Scientist: The target is a STAS/SEC14 domain-containing protein from Myxococcia.

Target sequence: MIAGAKPVVQEYGLIFEESAWPLAYVRFPSKPLSDDGFEYFIERYTAMVERQRPFATILDSRGLTTAITAHQRKLLTDWFDVTGELAGEYHFGIAVLMSNALIRGALKAVTWVKPVPVPIMPFGSIADAAPWVREIFREQRIPITPEIELLLKGRS

Starting minibinder: MQDLTKKERGYPLRSIRITLKVAIRILSKEDDPEAKALLEEAKRLLALVDKALEDQEIFKKLVEEFFEFEDEFEDWKQRLRRRRRR

Computed backbone of the complex, before any changes:
Amino acid sequence: MIAGAKPVVQEYGLIFEESAWPLAYVRFPSKPLSDDGFEYFIERYTAMVERQRPFATILDSRGLTTAITAHQRKLLTDWFDVTGELAGEYHFGIAVLMSNALIRGALKAVTWVKPVPVPIMPFGSIADAAPWVREIFREQRIPITPEIELLLKGRS
Amino acid sequence: MQDLTKKERGYPLRSIRITLKVAIRILSKEDDPEAKALLEEAKRLLALVDKALEDQEIFKKLVEEFFEFEDEFEDWKQRLRRRRRR
């Protein structure tokens, strides 16, 4: 039995794949998340931060067709207020996958007005994100394992 | 752009530093004139990151020029992909 193996979790259509830890892959469903589903996403994301081990995430939102609600935005803001300091210590990068270039530009602009303590950058694909993720791992001196390599090469 | 504290400037500057290091690695592998010009610009911007942390006016200018660089770099990458279509 391999210690530390992480199952894929698929509640509310969310996928949390942690087999390549310390690189996690999280995917949003194509249908809008309910407020309960978004709270579940926050709860599971918080659990990753609360392990208090260095990690990065590929956050795949390429399937999202609608903006998150005002309530969901408040949940994110509240999350950063409560968890941001801990996240700043352990969560060393978020590569967000977004299909639309205009939305990617909007994300960049927002993160410069209200900075968050985790490096975050949008990309159109895993292939585009991979060099950025590799550089973050290099700076943290965390090796690229075979599992991480497969994730960076095998998901287009 | 609203003035930020030194700590708050540090957050986006970390992303800028990482992005510029990646751009430099990619551009260094190419020898066309556009790649060389972009490489020199990326190196110039990277050299400003530490100063931008300490000086809000340098920070504002660096962010503005970084957005311009990223637009040009993305355009260059698209042109490179088209030239190398398999």

All structures and binding outcomes here are computed predictions, not measurements.

What does L4->F do? The binder's L4 sits in a loop, against target P115.

Colleague: It ranks about level with the start, which remains the incumbent. The ring reaches target W112 as well as P115, while binder E8 gains contact with P115 and binder P12 loses it.

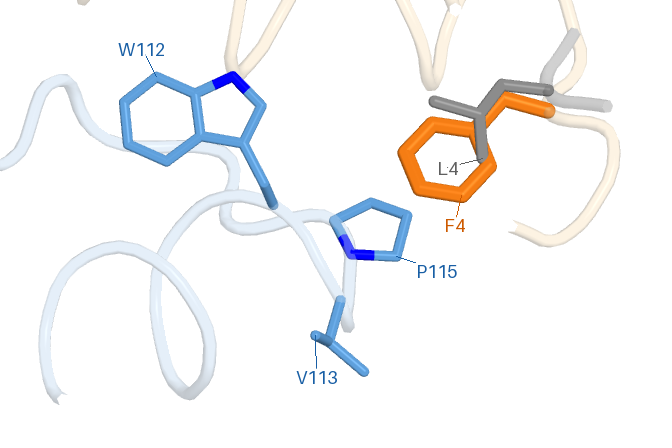
L4->F near target W112, V113 and P115, with the old side chain gray, the new one orange and target residues blue. These views use one predicted model apiece and draw its polar contacts as dashes; the text counts only contacts that most of the models share.

Scientist: And P12->I, in helix 1? The proline rests on target W112 and P115.

Colleague: It is predicted to be harmless, but isn't kept. Isoleucine holds both contacts, so it seems to do much the same job.

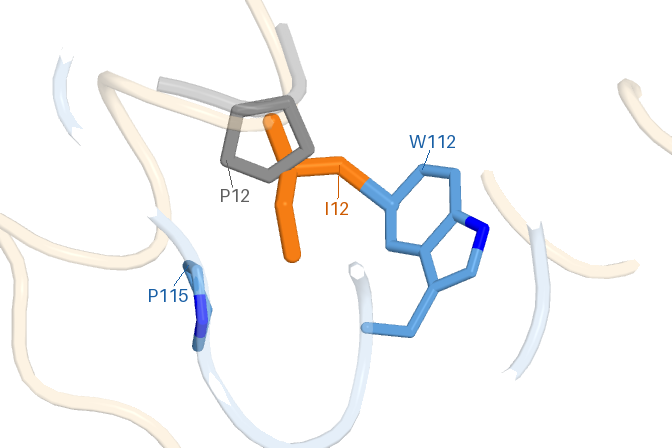
P12->I beside target W112 and P115.

Scientist: Next door, Y11 lies along the target's P115, V116 and P117 loop. What about Y11->F?

Colleague: The ranking hardly moves, and tyrosine stays. Phenylalanine covers the same residues, suggesting that the ring matters more than its hydroxyl.

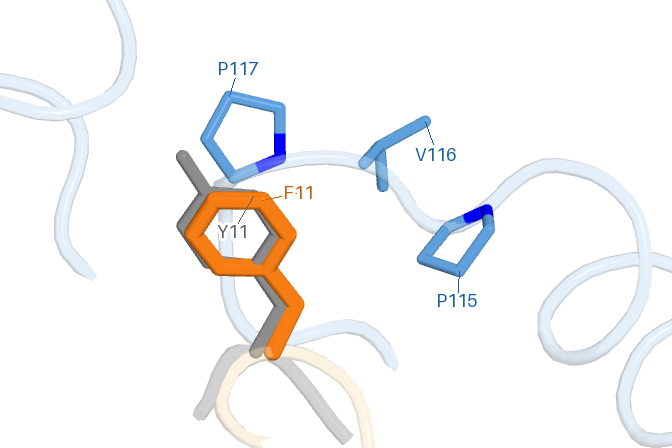
Y11->F with target P115, V116 and P117.

Scientist: How does P12->M fare, replacing that proline on target W112 and P115?

Colleague: It ties with the incumbent, so proline remains. Methionine touches only W112, while binder E8 picks up P115. The position appears to tolerate different nonpolar shapes.

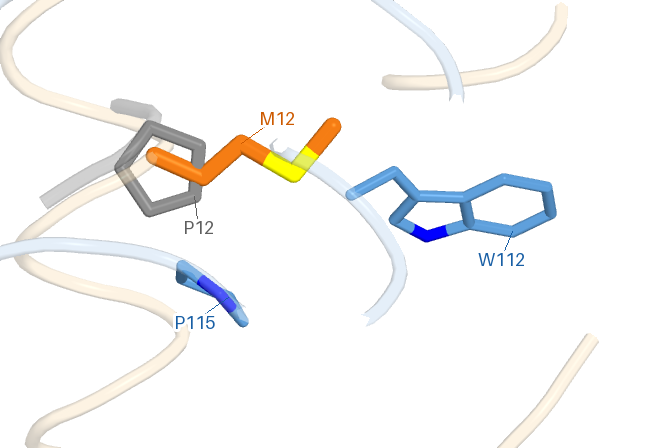
P12->M next to target W112 and P115.

Scientist: S15, also in helix 1, only grazes target P119, I120, M121 and W132. What comes of S15->A?

Colleague: That design ranks better and becomes the incumbent. Alanine settles against P119. A methyl group probably suits these nonpolar surroundings better than a hydroxyl, and alanine also favors helices.

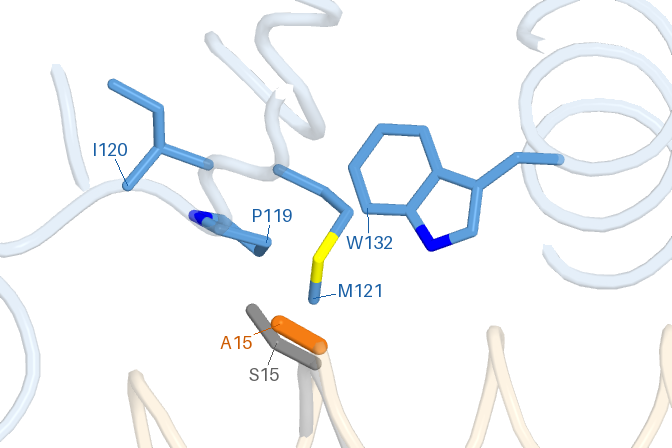
S15->A among target P119, I120, M121 and W132.

Scientist: In helix 3, E70 forms a salt bridge with target K108. What happens with E70->Y?

Colleague: It is superior by the score and is carried forward. Tyrosine lies against target L107 and hydrogen-bonds to the backbone of target P122. Binder F67 also reaches L107, though binder P12 and I16 lose target W112. Covering nonpolar surface while satisfying a backbone group plausibly outweighs an exposed salt bridge.

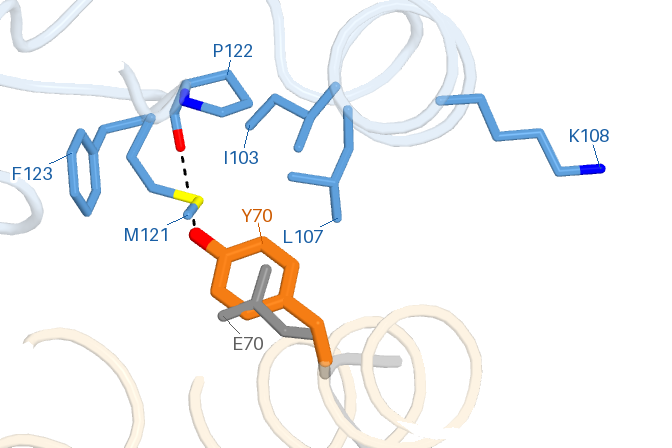
E70->Y with target I103, L107, K108, M121, P122 and F123.

Scientist: Its neighbor D71 pairs with target R104. What about D71->E?

Colleague: There is no real change, and aspartate stays. Glutamate touches R104, but the salt bridge passes to binder D75, perhaps an even trade.

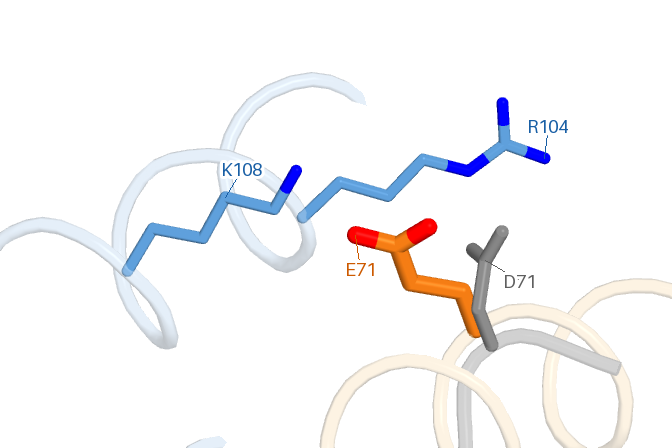
D71->E near target R104 and K108.

Scientist: What does L4->F do on this incumbent, where leucine still touches target P115?

Colleague: Now it is predicted to be helpful, and it is kept. The ring again spans target W112 and P115. Since those contacts brought no gain earlier, they don't explain the difference; the intervening edits may have changed the setting.

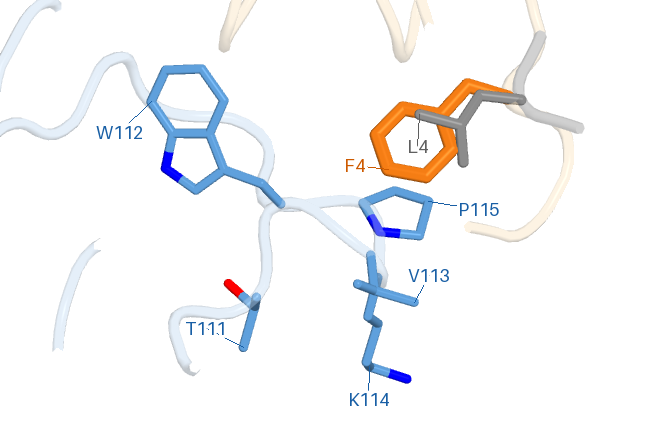
L4->F alongside target T111, W112, V113, K114 and P115.

Scientist: And Q78->E in helix 3, where glutamine just brushes target N100?

Colleague: The design ranks about the same and isn't adopted. Glutamate finds no lasting partner, so this position probably contributes little.

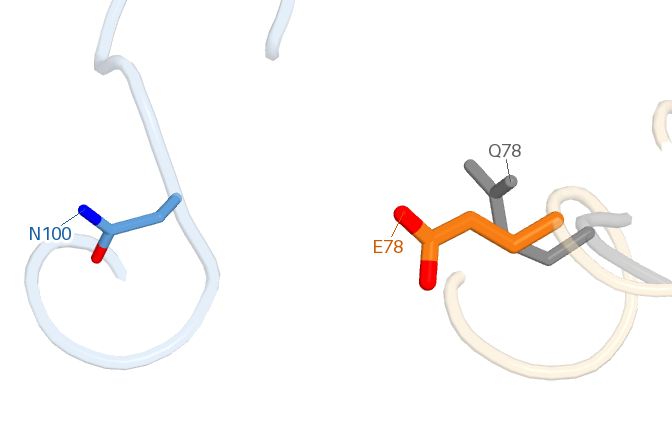
Q78->E near target N100.

Scientist: K77, beside it, makes only slight contact with target D128. How about K77->R?

Colleague: It is predicted to be harmless, no more, so lysine stays. Arginine lies against D128 and forms a salt bridge, but an exposed charge pair may gain little over contact with water.

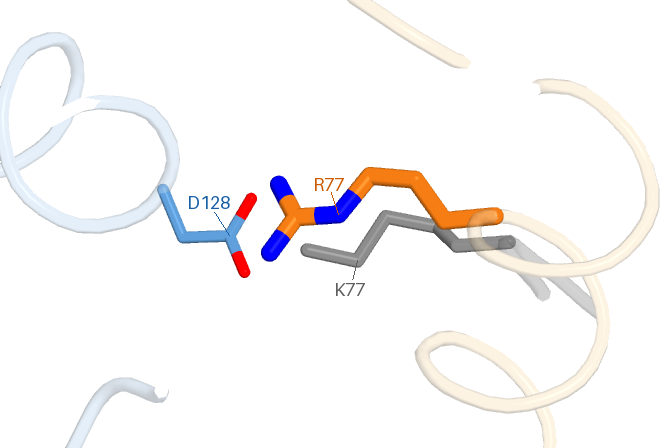
K77->R opposite target D128.

Scientist: E68, in the same helix, has no stable contact with the target. What does E68->D change?

Colleague: Essentially nothing in the ranking, and the incumbent stands. The shorter acid has no steady partner either.

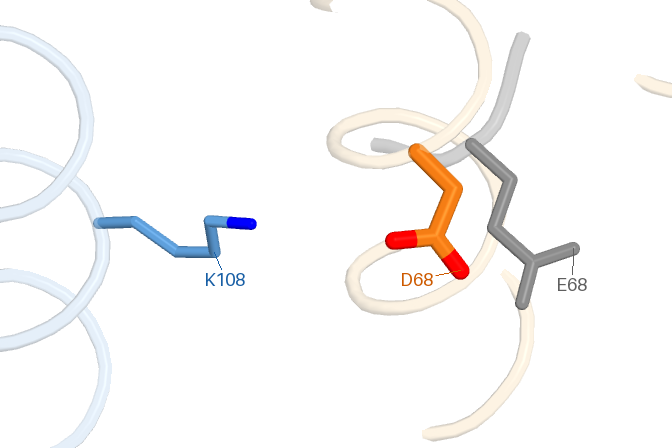
E68->D in the vicinity of target K108.

Scientist: What about K77->Y, replacing the lysine that skims target D128?

Colleague: That one ranks worse and is dropped. Tyrosine makes no lasting contact. Farther away, binder Y11 loses target G88 and V118, and binder A15 loses a backbone hydrogen bond to target W132. Removing a positive charge near D128 may be the cost, which would fit arginine being tolerated.

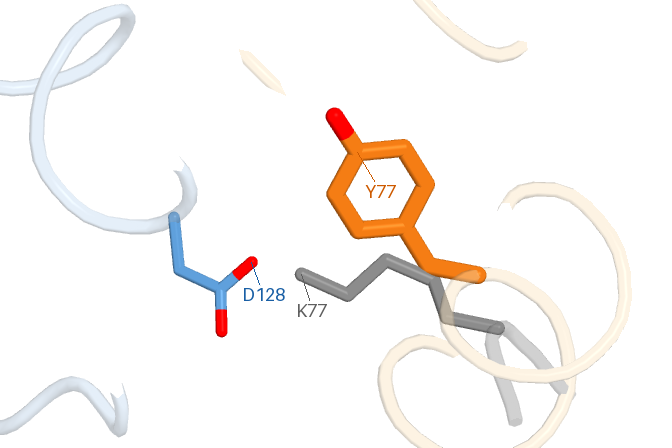
K77->Y by target D128.

Scientist: D71 now both leans on target R104 and forms a salt bridge with it. How does D71->E do here?

Colleague: It comes out level again, leaving aspartate in place. Glutamate keeps both interactions, so either acid seems to serve.

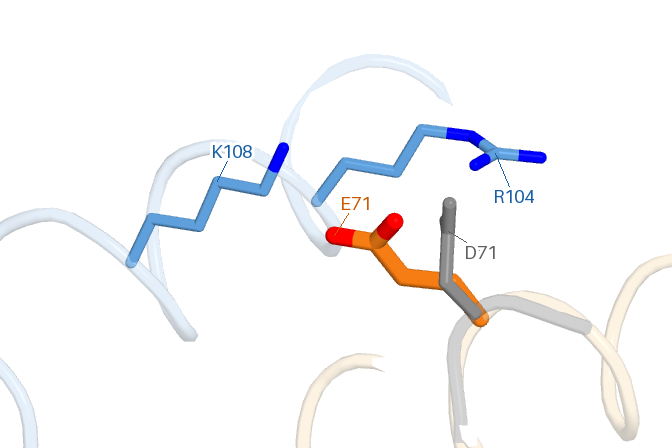
D71->E with target R104 and K108.

Scientist: What about P12->I + F67->I + E68->D? P12 touches target W112, F67 in helix 3 rests on target L107 and W112, and E68 has no steady partner.

Colleague: The combination is superior by the score and becomes the incumbent. I12 meets target V110 and P115, I67 fits against target R104, L107 and K108, and D68 forms a salt bridge with R104. Binder Y70 also gains target I103. Helix 3 may sit more snugly along the target helix. P12->I and E68->D were each neutral on earlier incumbents, but F67->I never appears alone, so no single edit can take the credit.

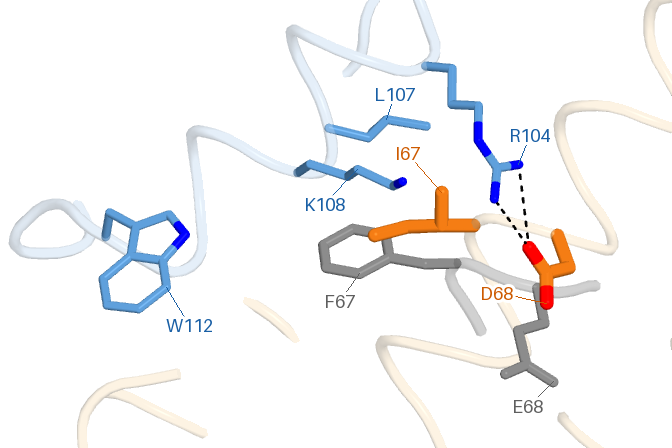
F67->I + E68->D with target R104, L107, K108 and W112.

Scientist: In this incumbent, K77 has a salt bridge with target D128. What does K77->R do now?

Colleague: The two designs rank alike, and lysine is retained. Arginine keeps the bridge and adds packing and a hydrogen bond to D128's backbone. The shared charge probably matters more than those extras.

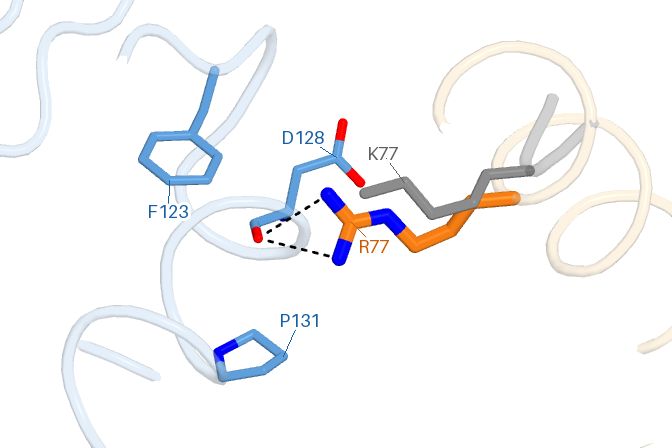
K77->R near target F123, D128 and P131.

Scientist: And Q2->P + F4->L + I67->M? In the opening loop, Q2 hydrogen-bonds to the backbone of target W112 and V113, and F4 touches target T111 and P115. I67 contacts target R104, L107 and K108.

Colleague: Together they are predicted to be harmful, and none is kept. P2 has no stable contact, and L4 retains only P115. M67 still touches L107 and K108, with a backbone hydrogen bond to R104. A looser hold by the loop is plausible, since proline cannot donate hydrogen bonds, but the three effects can't be separated.

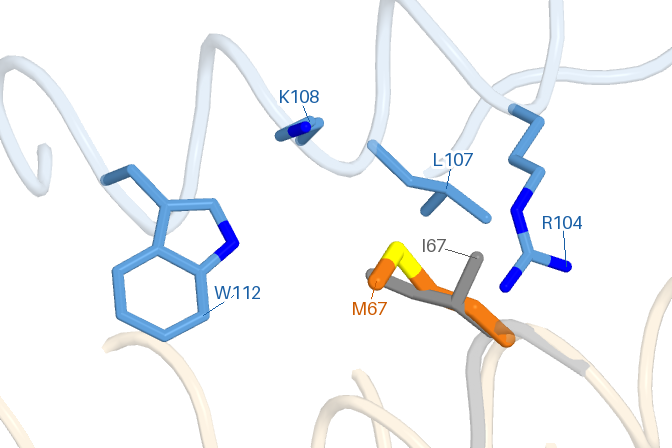
I67->M beside target R104, L107, K108 and W112.

Scientist: K21 in helix 1 forms salt bridges with target E135 and E139, and sits near the like-charged target R138. What about K21->G?

Colleague: It makes no appreciable difference to the ranking, so lysine stays. Glycine has no steady target contact, while binder I18 gains E139. Losing the repulsion may offset losing the bridges.

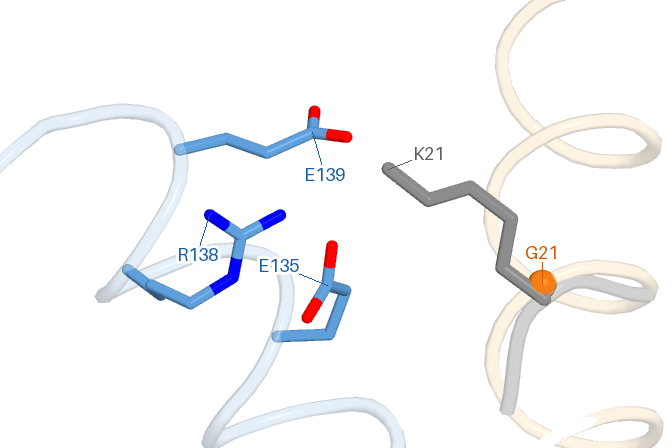
K21->G with target E135, R138 and E139.

Scientist: Which design is best overall?

Colleague: The one carrying L4->F + P12->I + S15->A + F67->I + E68->D + E70->Y. It ranks far better than the start, and its interface is predicted with confidence.

Final sequence: MQDFTKKERGYILRAIRITLKVAIRILSKEDDPEAKALLEEAKRLLALVDKALEDQEIFKKLVEEFIDFYDEFEDWKQRLRRRRRR

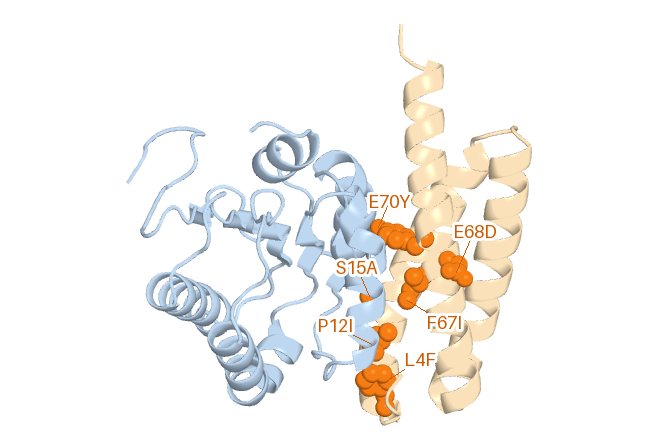
The whole final complex, with the target pale blue, the binder pale orange and side chains that differ from the start as orange spheres.

Scientist: So what does this target want from a binder?

Colleague: The predictions favor nonpolar side chains along the target's stretch from V110 to P119: phenylalanine at binder position 4, an aromatic ring at 11, a nonpolar residue at 12 and a small alanine at 15. Binder I18, T19 and V22 meet the target helix around W132 throughout, though no edit tests them.

On helix 3, they favor tyrosine at 70, covering target I103, L107 and M121 and bonding to the backbone of target P122. Isoleucine at 67 with aspartate at 68 is supported only as part of a combination. Either acid at 71 suits target R104, and either lysine or arginine at 77 suits target D128.

The predictions argue against tyrosine at 77 and against combining proline at 2, leucine at 4 and methionine at 67. They also give little reason to chase salt bridges alone: adding one at 77 or removing two at 21 leaves the ranking about where it was.